Interviewer: The surface this antibody Fv covers is a largely helical patch, with neighbouring loops, on the hydrogenase maturation factor HypA from Eubacteriales.

The target sequence is: MHELPVVLDIIRVMDEEAEKNKIKKINKISLVIGELSSIIDESVQMYFEVAAKGHPCEGADLVFEHRPAMLRCQSCGKKFPHTRDFQCPDCGGDSILIKGTGREFYILSFDGQ

The starting heavy (HC) and light (LC) chains are: VH: EVQLVESGAEVKKPGSSVKVSCKASGYTDDVYIDHWVRQAPGQGLEWMGGIFPVLDDTYYAQKFQGRVTITADESTSTAYMELSSLRSEDTAVYYCARMRYRPAFVIGVWGQGTTVTVSS VL: QSALTQPASVSGSLGQSVTISCTGTSSDIERLFIVSWYQQHPGKAPNLMIYEDKRASGVSNRFSGSKSGNTASLTISGLQAEDEADYYCSSLTFFDPYVFGGGTKLTVL

The two are predicted to dock like this:
Amino acid sequence: MHELPVVLDIIRVMDEEAEKNKIKKINKISLVIGELSSIIDESVQMYFEVAAKGHPCEGADLVFEHRPAMLRCQSCGKKFPHTRDFQCPDCGGDSILIKGTGREFYILSFDGQ
Amino acid sequence: EVQLVESGAEVKKPGSSVKVSCKASGYTDDVYIDHWVRQAPGQGLEWMGGIFPVLDDTYYAQKFQGRVTITADESTSTAYMELSSLRSEDTAVYYCARMRYRPAFVIGVWGQGTTVTVSS
Amino acid sequence: QSALTQPASVSGSLGQSVTISCTGTSSDIERLFIVSWYQQHPGKAPNLMIYEDKRASGVSNRFSGSKSGNTASLTISGLQAEDEADYYCSSLTFFDPYVFGGGTKLTVL
């Protein structure tokens, strides 16, 4: 469900970039996906394959880079990837989510000709 | 150029259902999303849901989940929206609208609207 | 209550310019995708005017659109009597596949 609007926006951005740079075919699109985004790679692939037909990015390889949510220890300040128990690996203190991490979704890069 | 023609006006009793059809004619792309949008008298546009026929995928606004069913018949180029358990506040004009993927993914074509009146 | 906020009404004199705003609700994950503007005259279906910063086919160059951050704007210059209508913004969002603003009534004085 949530992947459809995202895929449509990817295609729109790729159309704009292809026009600006006079690129006829986009071969690869690299995407960043945060672990808290609820975006599923397979769903993005499915919607993209169908919706990109007739666009410069039709048939482009999608490469997914996943990013973890990050925690900060409230005692020692260490930053580390999210864990189930929120425990600092250095000191054992309680940790909190670093706001904004793990919710990323954006086009990292693309290439074409 | 695609055109959307909706079925005729309906008068319904509370508790019943209504099914509105939307027939596409003219040139159509293979990839499109059909949306259903309603407008109560004197009110704004309210998105109800949509269908992506190629994937047989449907989407419903939270407010209508469980009461609305959206379907499509590609062989007749017709989409349908059925709203059940009608109430007086469902009195509105119901539009079908097509989101084309060119020039961008936006609603570019609207049906003429179907007036549904719910009264006892 | 709509996820897109528009002023309820705006007005302008013949020949002047008006701008209608459309603002998404604030959220860490909420973003406006593919913002569009529709014109609706009484008793008629809406009509696409603007998508992002581009005009739909056949739309006068008196209509222009822009977007900055979480706010989109529709500007109508050289106001004519026929511009008196309701105007709606719409967008794709993370939460709902599609959403409309509450609408703005434009009065031409």

Numbering runs sequentially along each chain. What is the evidence?

Designer: Every structure and binding effect is computed, not measured. Each variant is built on the best design so far, the incumbent, and compared with it.

Interviewer: HC V31 rests on target V50, and HC F105 on target L8, I11 and A51. How would you describe the impact of HC V31I/F105M on binding?

Designer: Negative, the prediction says, so both are dropped. No reliable pose emerges. Flexible methionine may fill that hydrophobic patch less well than a ring, but either mutation could be responsible.

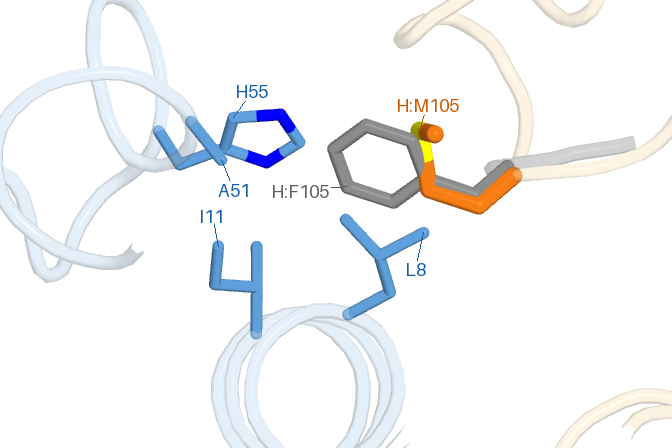
HC F105M is overlaid on the incumbent's pose near target L8, I11, A51 and H55, with the old side chain gray, the new orange and target residues blue. Dashes in these pictures mark polar contacts in a single prediction; the text follows the consensus of the predictions, so the two can differ.

Interviewer: HC F52 lies against target L4, Y47 and V50. Is HC F52R/F105Y, which also changes the ring beside target L8, harmful or helpful?

Designer: Harmful, apparently, and the start stays. The modelled placement is uncertain, though a charge or a hydroxyl could be costly to bury among those nonpolar side chains.

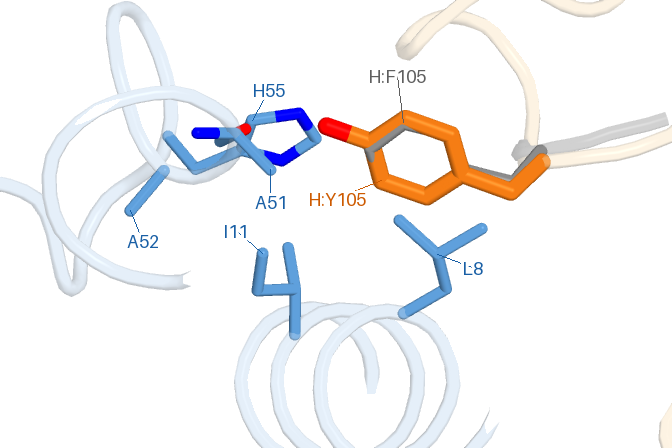
HC F105Y is overlaid on the incumbent's pose near target L8, I11, A51, A52 and H55.

Interviewer: LC D28, in CDR-L1, has no consistent target contact. Is LC D28I tolerated without loss of affinity?

Designer: No, predicted affinity falls, so aspartate stays. There is no dependable pose, and contacts don't explain the loss.

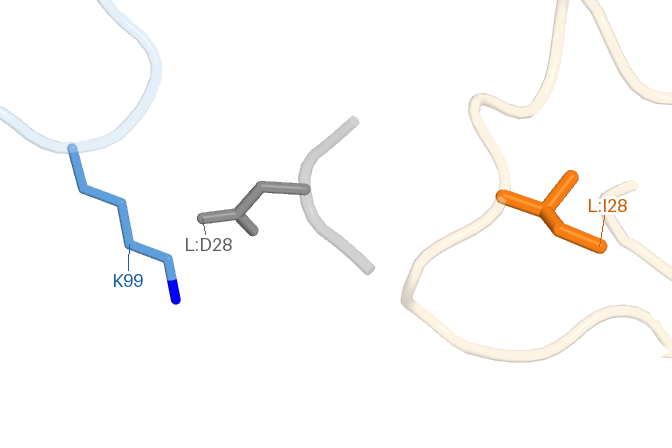
LC D28I is overlaid on the incumbent's pose, with target K99 drawn.

Interviewer: HC F52I/LC I34M changes the ring on target L4, Y47 and V50, plus a residue touching target L8 and R12. How does it fare against the incumbent?

Designer: It is predicted to fare worse and is set aside. Without a trustworthy pose, I can only suggest that shape matters as well as hydrophobicity.

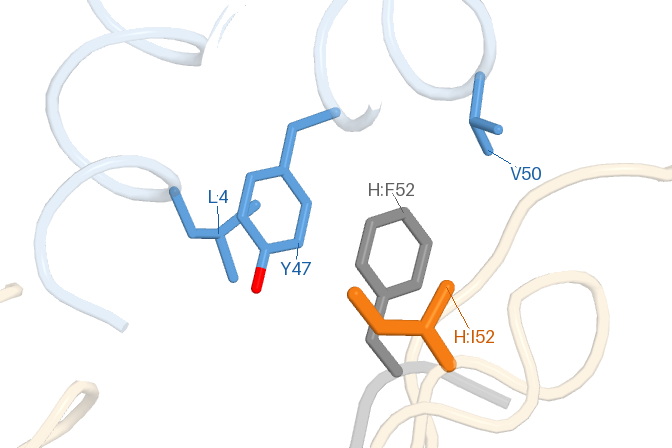
HC F52I is shown with target L4, Y47 and V50.

Interviewer: HC D57 hydrogen-bonds to target Y47, which HC F52 also touches. What's the effect of HC F52Y/D57N on binding?

Designer: Negative, as computed, leaving the start as incumbent. The pose is unresolved. Neutral asparagine might accept that hydrogen bond less well, or the added hydroxyl might crowd its neighbours.

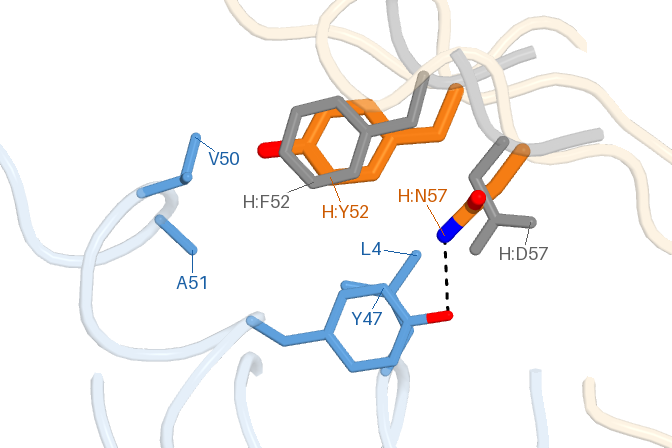
HC F52Y/D57N is shown with target L4, Y47, V50 and A51.

Interviewer: HC L55 covers target M46, Y47 and V50, while HC Y101 meets target H55 through packing and a backbone hydrogen bond. Assume HC L55D/Y101H is introduced. Is binding predicted to drop?

Designer: Yes, it's predicted to drop, and neither is kept. No clear pose results, but aspartate plausibly suits leucine's hydrophobic surroundings poorly.

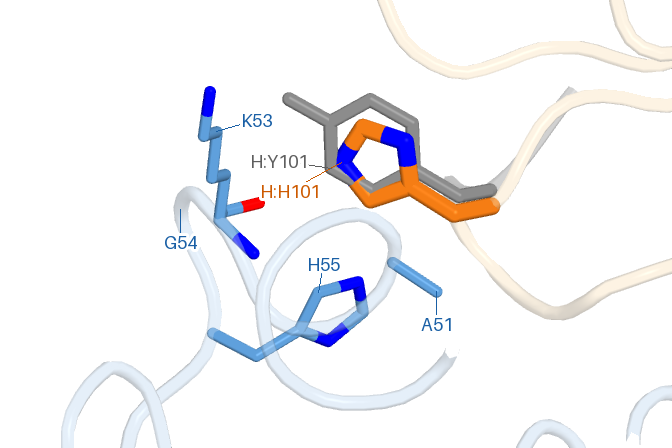
HC Y101H is overlaid on the incumbent's pose near target A51, K53, G54 and H55.

Interviewer: HC R102, in CDR-H3, hydrogen-bonds to the backbone of target G54, and LC F95, in CDR-L3, grazes target H2. How would you describe the impact of HC R102F/LC F95S?

Designer: Positive, by a large predicted margin, making this the incumbent. HC F102 finds no stable contact and LC S95 only brushes target H2, so their own contacts don't explain it.

Elsewhere, HC Y101 trades its backbone bond to target H55 for a hydrogen bond to target D15. HC A104 reaches target R12 and LC F33 reaches target V6, while HC F105 leaves target A51 and LC I34 leaves target R12. The loops may settle better overall.

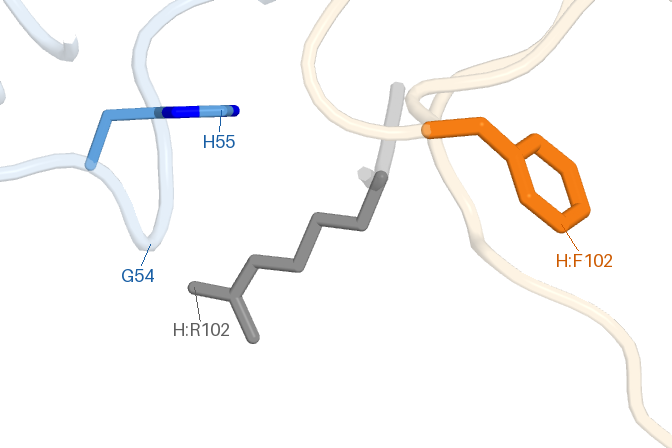
HC R102F is shown with target G54 and H55.

Interviewer: HC D57 bonds to target Y47, and LC F94 sits against target V6 and I39. Is HC D57T/LC F94H harmful or helpful?

Designer: Very harmful, by prediction, so both are discarded. HC T57 hardly reaches target Y47, and LC H94 merely skims target H2 and V6. Losing the hydrogen bond, the hydrophobic packing or both probably accounts for it.

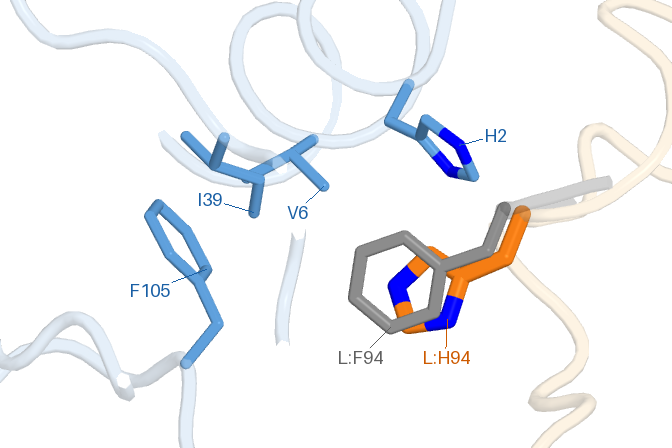
LC F94H is shown with target H2, V6, I39 and F105.

Interviewer: HC Y101 now touches target R12, D15 and H55, bonding to D15, while LC D96 grazes target P5. Is HC Y101F/LC D96H tolerated without loss of affinity?

Designer: Yes, and predicted affinity even improves, so both carry forward. HC F101 lies on target L8 and A51 and regains the backbone bond to target H55. HC F102 now meets target G54 and H55, though some contacts elsewhere go, and LC H96 has no lasting partner. Shedding the hydroxyl may let the ring enter a nonpolar site, but the LC mutation could contribute too.

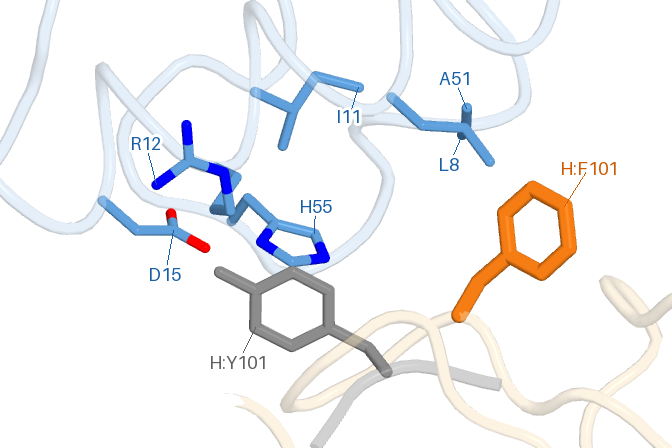
HC Y101F is shown with target L8, I11, R12, D15, A51 and H55.

Interviewer: With HC F102 on target G54 and H55, and LC P97 just brushing target P5, how does HC F102P/LC P97I fare?

Designer: It fares worse in the prediction, and the incumbent holds. LC I97 gains packing on target H2 and P5, but HC P102 loses steady contact and HC F101 loses its backbone bond. Proline may distort CDR-H3 enough to outweigh any gain.

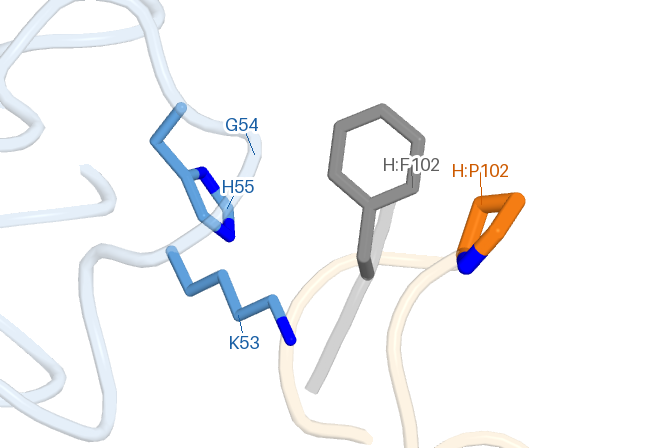
HC F102P is shown with target K53, G54 and H55.

Interviewer: LC P97F alone replaces that proline at the edge of target P5. Its effect on binding?

Designer: Positive, as modelled, and it becomes the incumbent. The ring contacts target H2, L4 and P5, probably filling space that proline leaves open. LC F94 gains a backbone-to-backbone hydrogen bond with target H2. HC F52 returns to target L4, and LC R31 recovers a bond to the backbone of target F105.

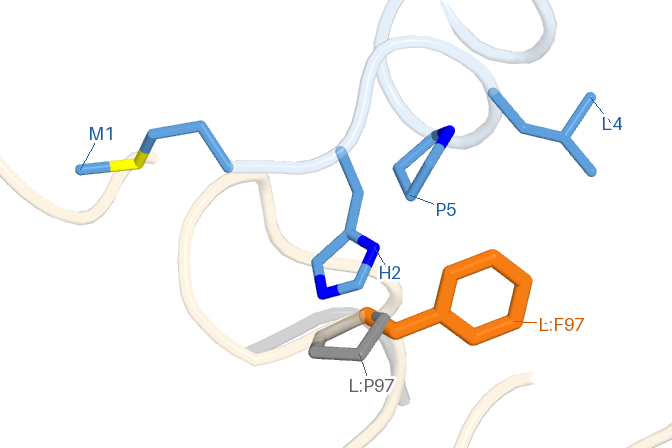
LC P97F is shown with target M1, H2, L4 and P5.

Interviewer: HC L55 touches target Y47 and V50, and LC F97 covers target H2, L4 and P5. Assume HC L55Y/LC F97W is introduced. Is binding predicted to drop?

Designer: Yes, a drop is predicted, so neither stays. HC Y55 adds packing on target M46 and a bond to its backbone, and LC W97 keeps the same partners. However, LC F94 loses its hold on target H2, and LC R31 swaps its bond to target F105 for a salt bridge with target D9. The extra bulk may shift the fit.

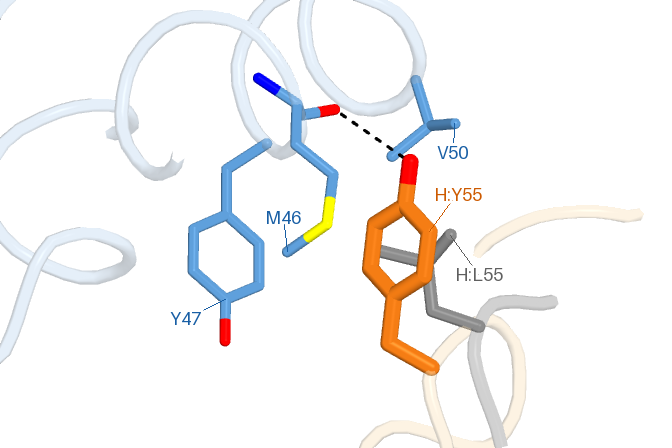
HC L55Y is shown with target M46, Y47 and V50.

Interviewer: HC F101 rests on target L8 and A51 and bonds to target H55, while LC T93 skims target P5. How would you describe the impact of HC F101Q/LC T93L?

Designer: Negligible, by prediction, so the incumbent remains. HC Q101 leans on target H55 and hydrogen-bonds to the backbone of target K53, while LC L93 only grazes target H2 and P5. The polar contact may offset the lost packing.

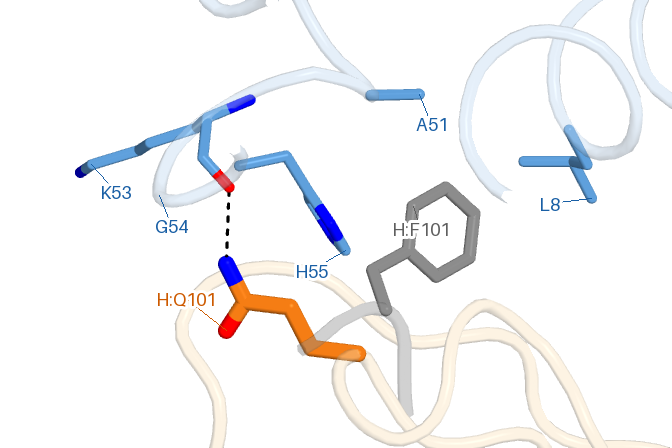
HC F101Q is shown with target L8, A51, K53, G54 and H55.

Interviewer: HC F102 covers target G54 and H55, and LC E52 forms a salt bridge with target R12. Is HC F102I/LC E52Q harmful or helpful?

Designer: Neither, apparently: predicted binding is about level, and the incumbent stays. HC I102 keeps the same partners, and LC Q52 still touches target R12 without the salt bridge. Neither the ring nor the charge seems essential.

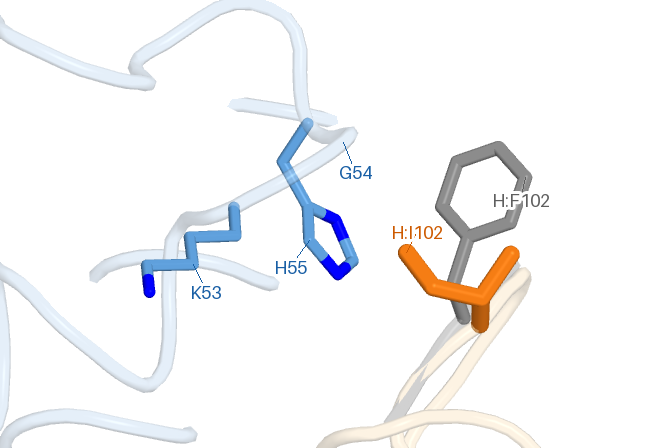
HC F102I is shown with target K53, G54 and H55.

Interviewer: Which design comes out best overall?

Designer: The one carrying HC Y101F/R102F and LC F95S/D96H/P97F. It has a confidently modelled interface and is predicted to bind far better than the start.

Its sequences are: VH: EVQLVESGAEVKKPGSSVKVSCKASGYTDDVYIDHWVRQAPGQGLEWMGGIFPVLDDTYYAQKFQGRVTITADESTSTAYMELSSLRSEDTAVYYCARMRFFPAFVIGVWGQGTTVTVSS VL: QSALTQPASVSGSLGQSVTISCTGTSSDIERLFIVSWYQQHPGKAPNLMIYEDKRASGVSNRFSGSKSGNTASLTISGLQAEDEADYYCSSLTFSHFYVFGGGTKLTVL

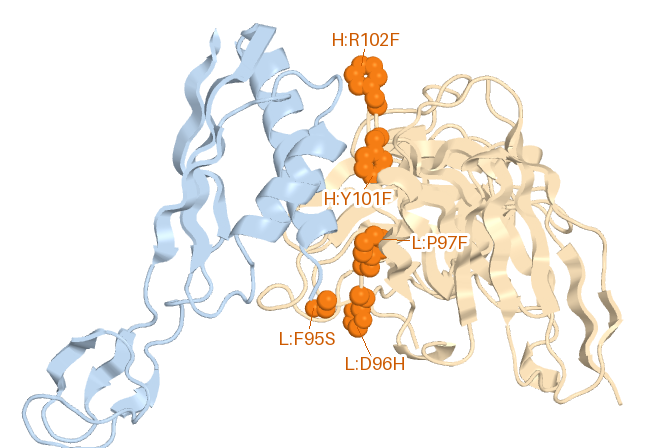
The final complex shows the target in pale blue and the binder in pale orange, with side chains that differ from the start as orange spheres.

Interviewer: What does this target want from a binder?

Designer: The predictions favor hydrophobic cover for its helices: HC F52 and L55 around target Y47 and V50, and HC F105 on target L8 and I11. They also favor LC F94 and F97 at the target's N-terminus, with LC P97F the only gain traced to a single mutation. HC D57 supplies a hydrogen bond to target Y47 that looks worth keeping.

There is apparent latitude for phenylalanine or glutamine at HC 101, phenylalanine or isoleucine at HC 102, and glutamate or glutamine at LC 52. The predictions disfavor isoleucine at LC 28. Less certainly, because the mutations come in pairs, they argue against replacing HC F52, D57 or F105, charge at HC 55, proline at HC 102, histidine at LC 94, and enlarging HC L55 and LC F97 together.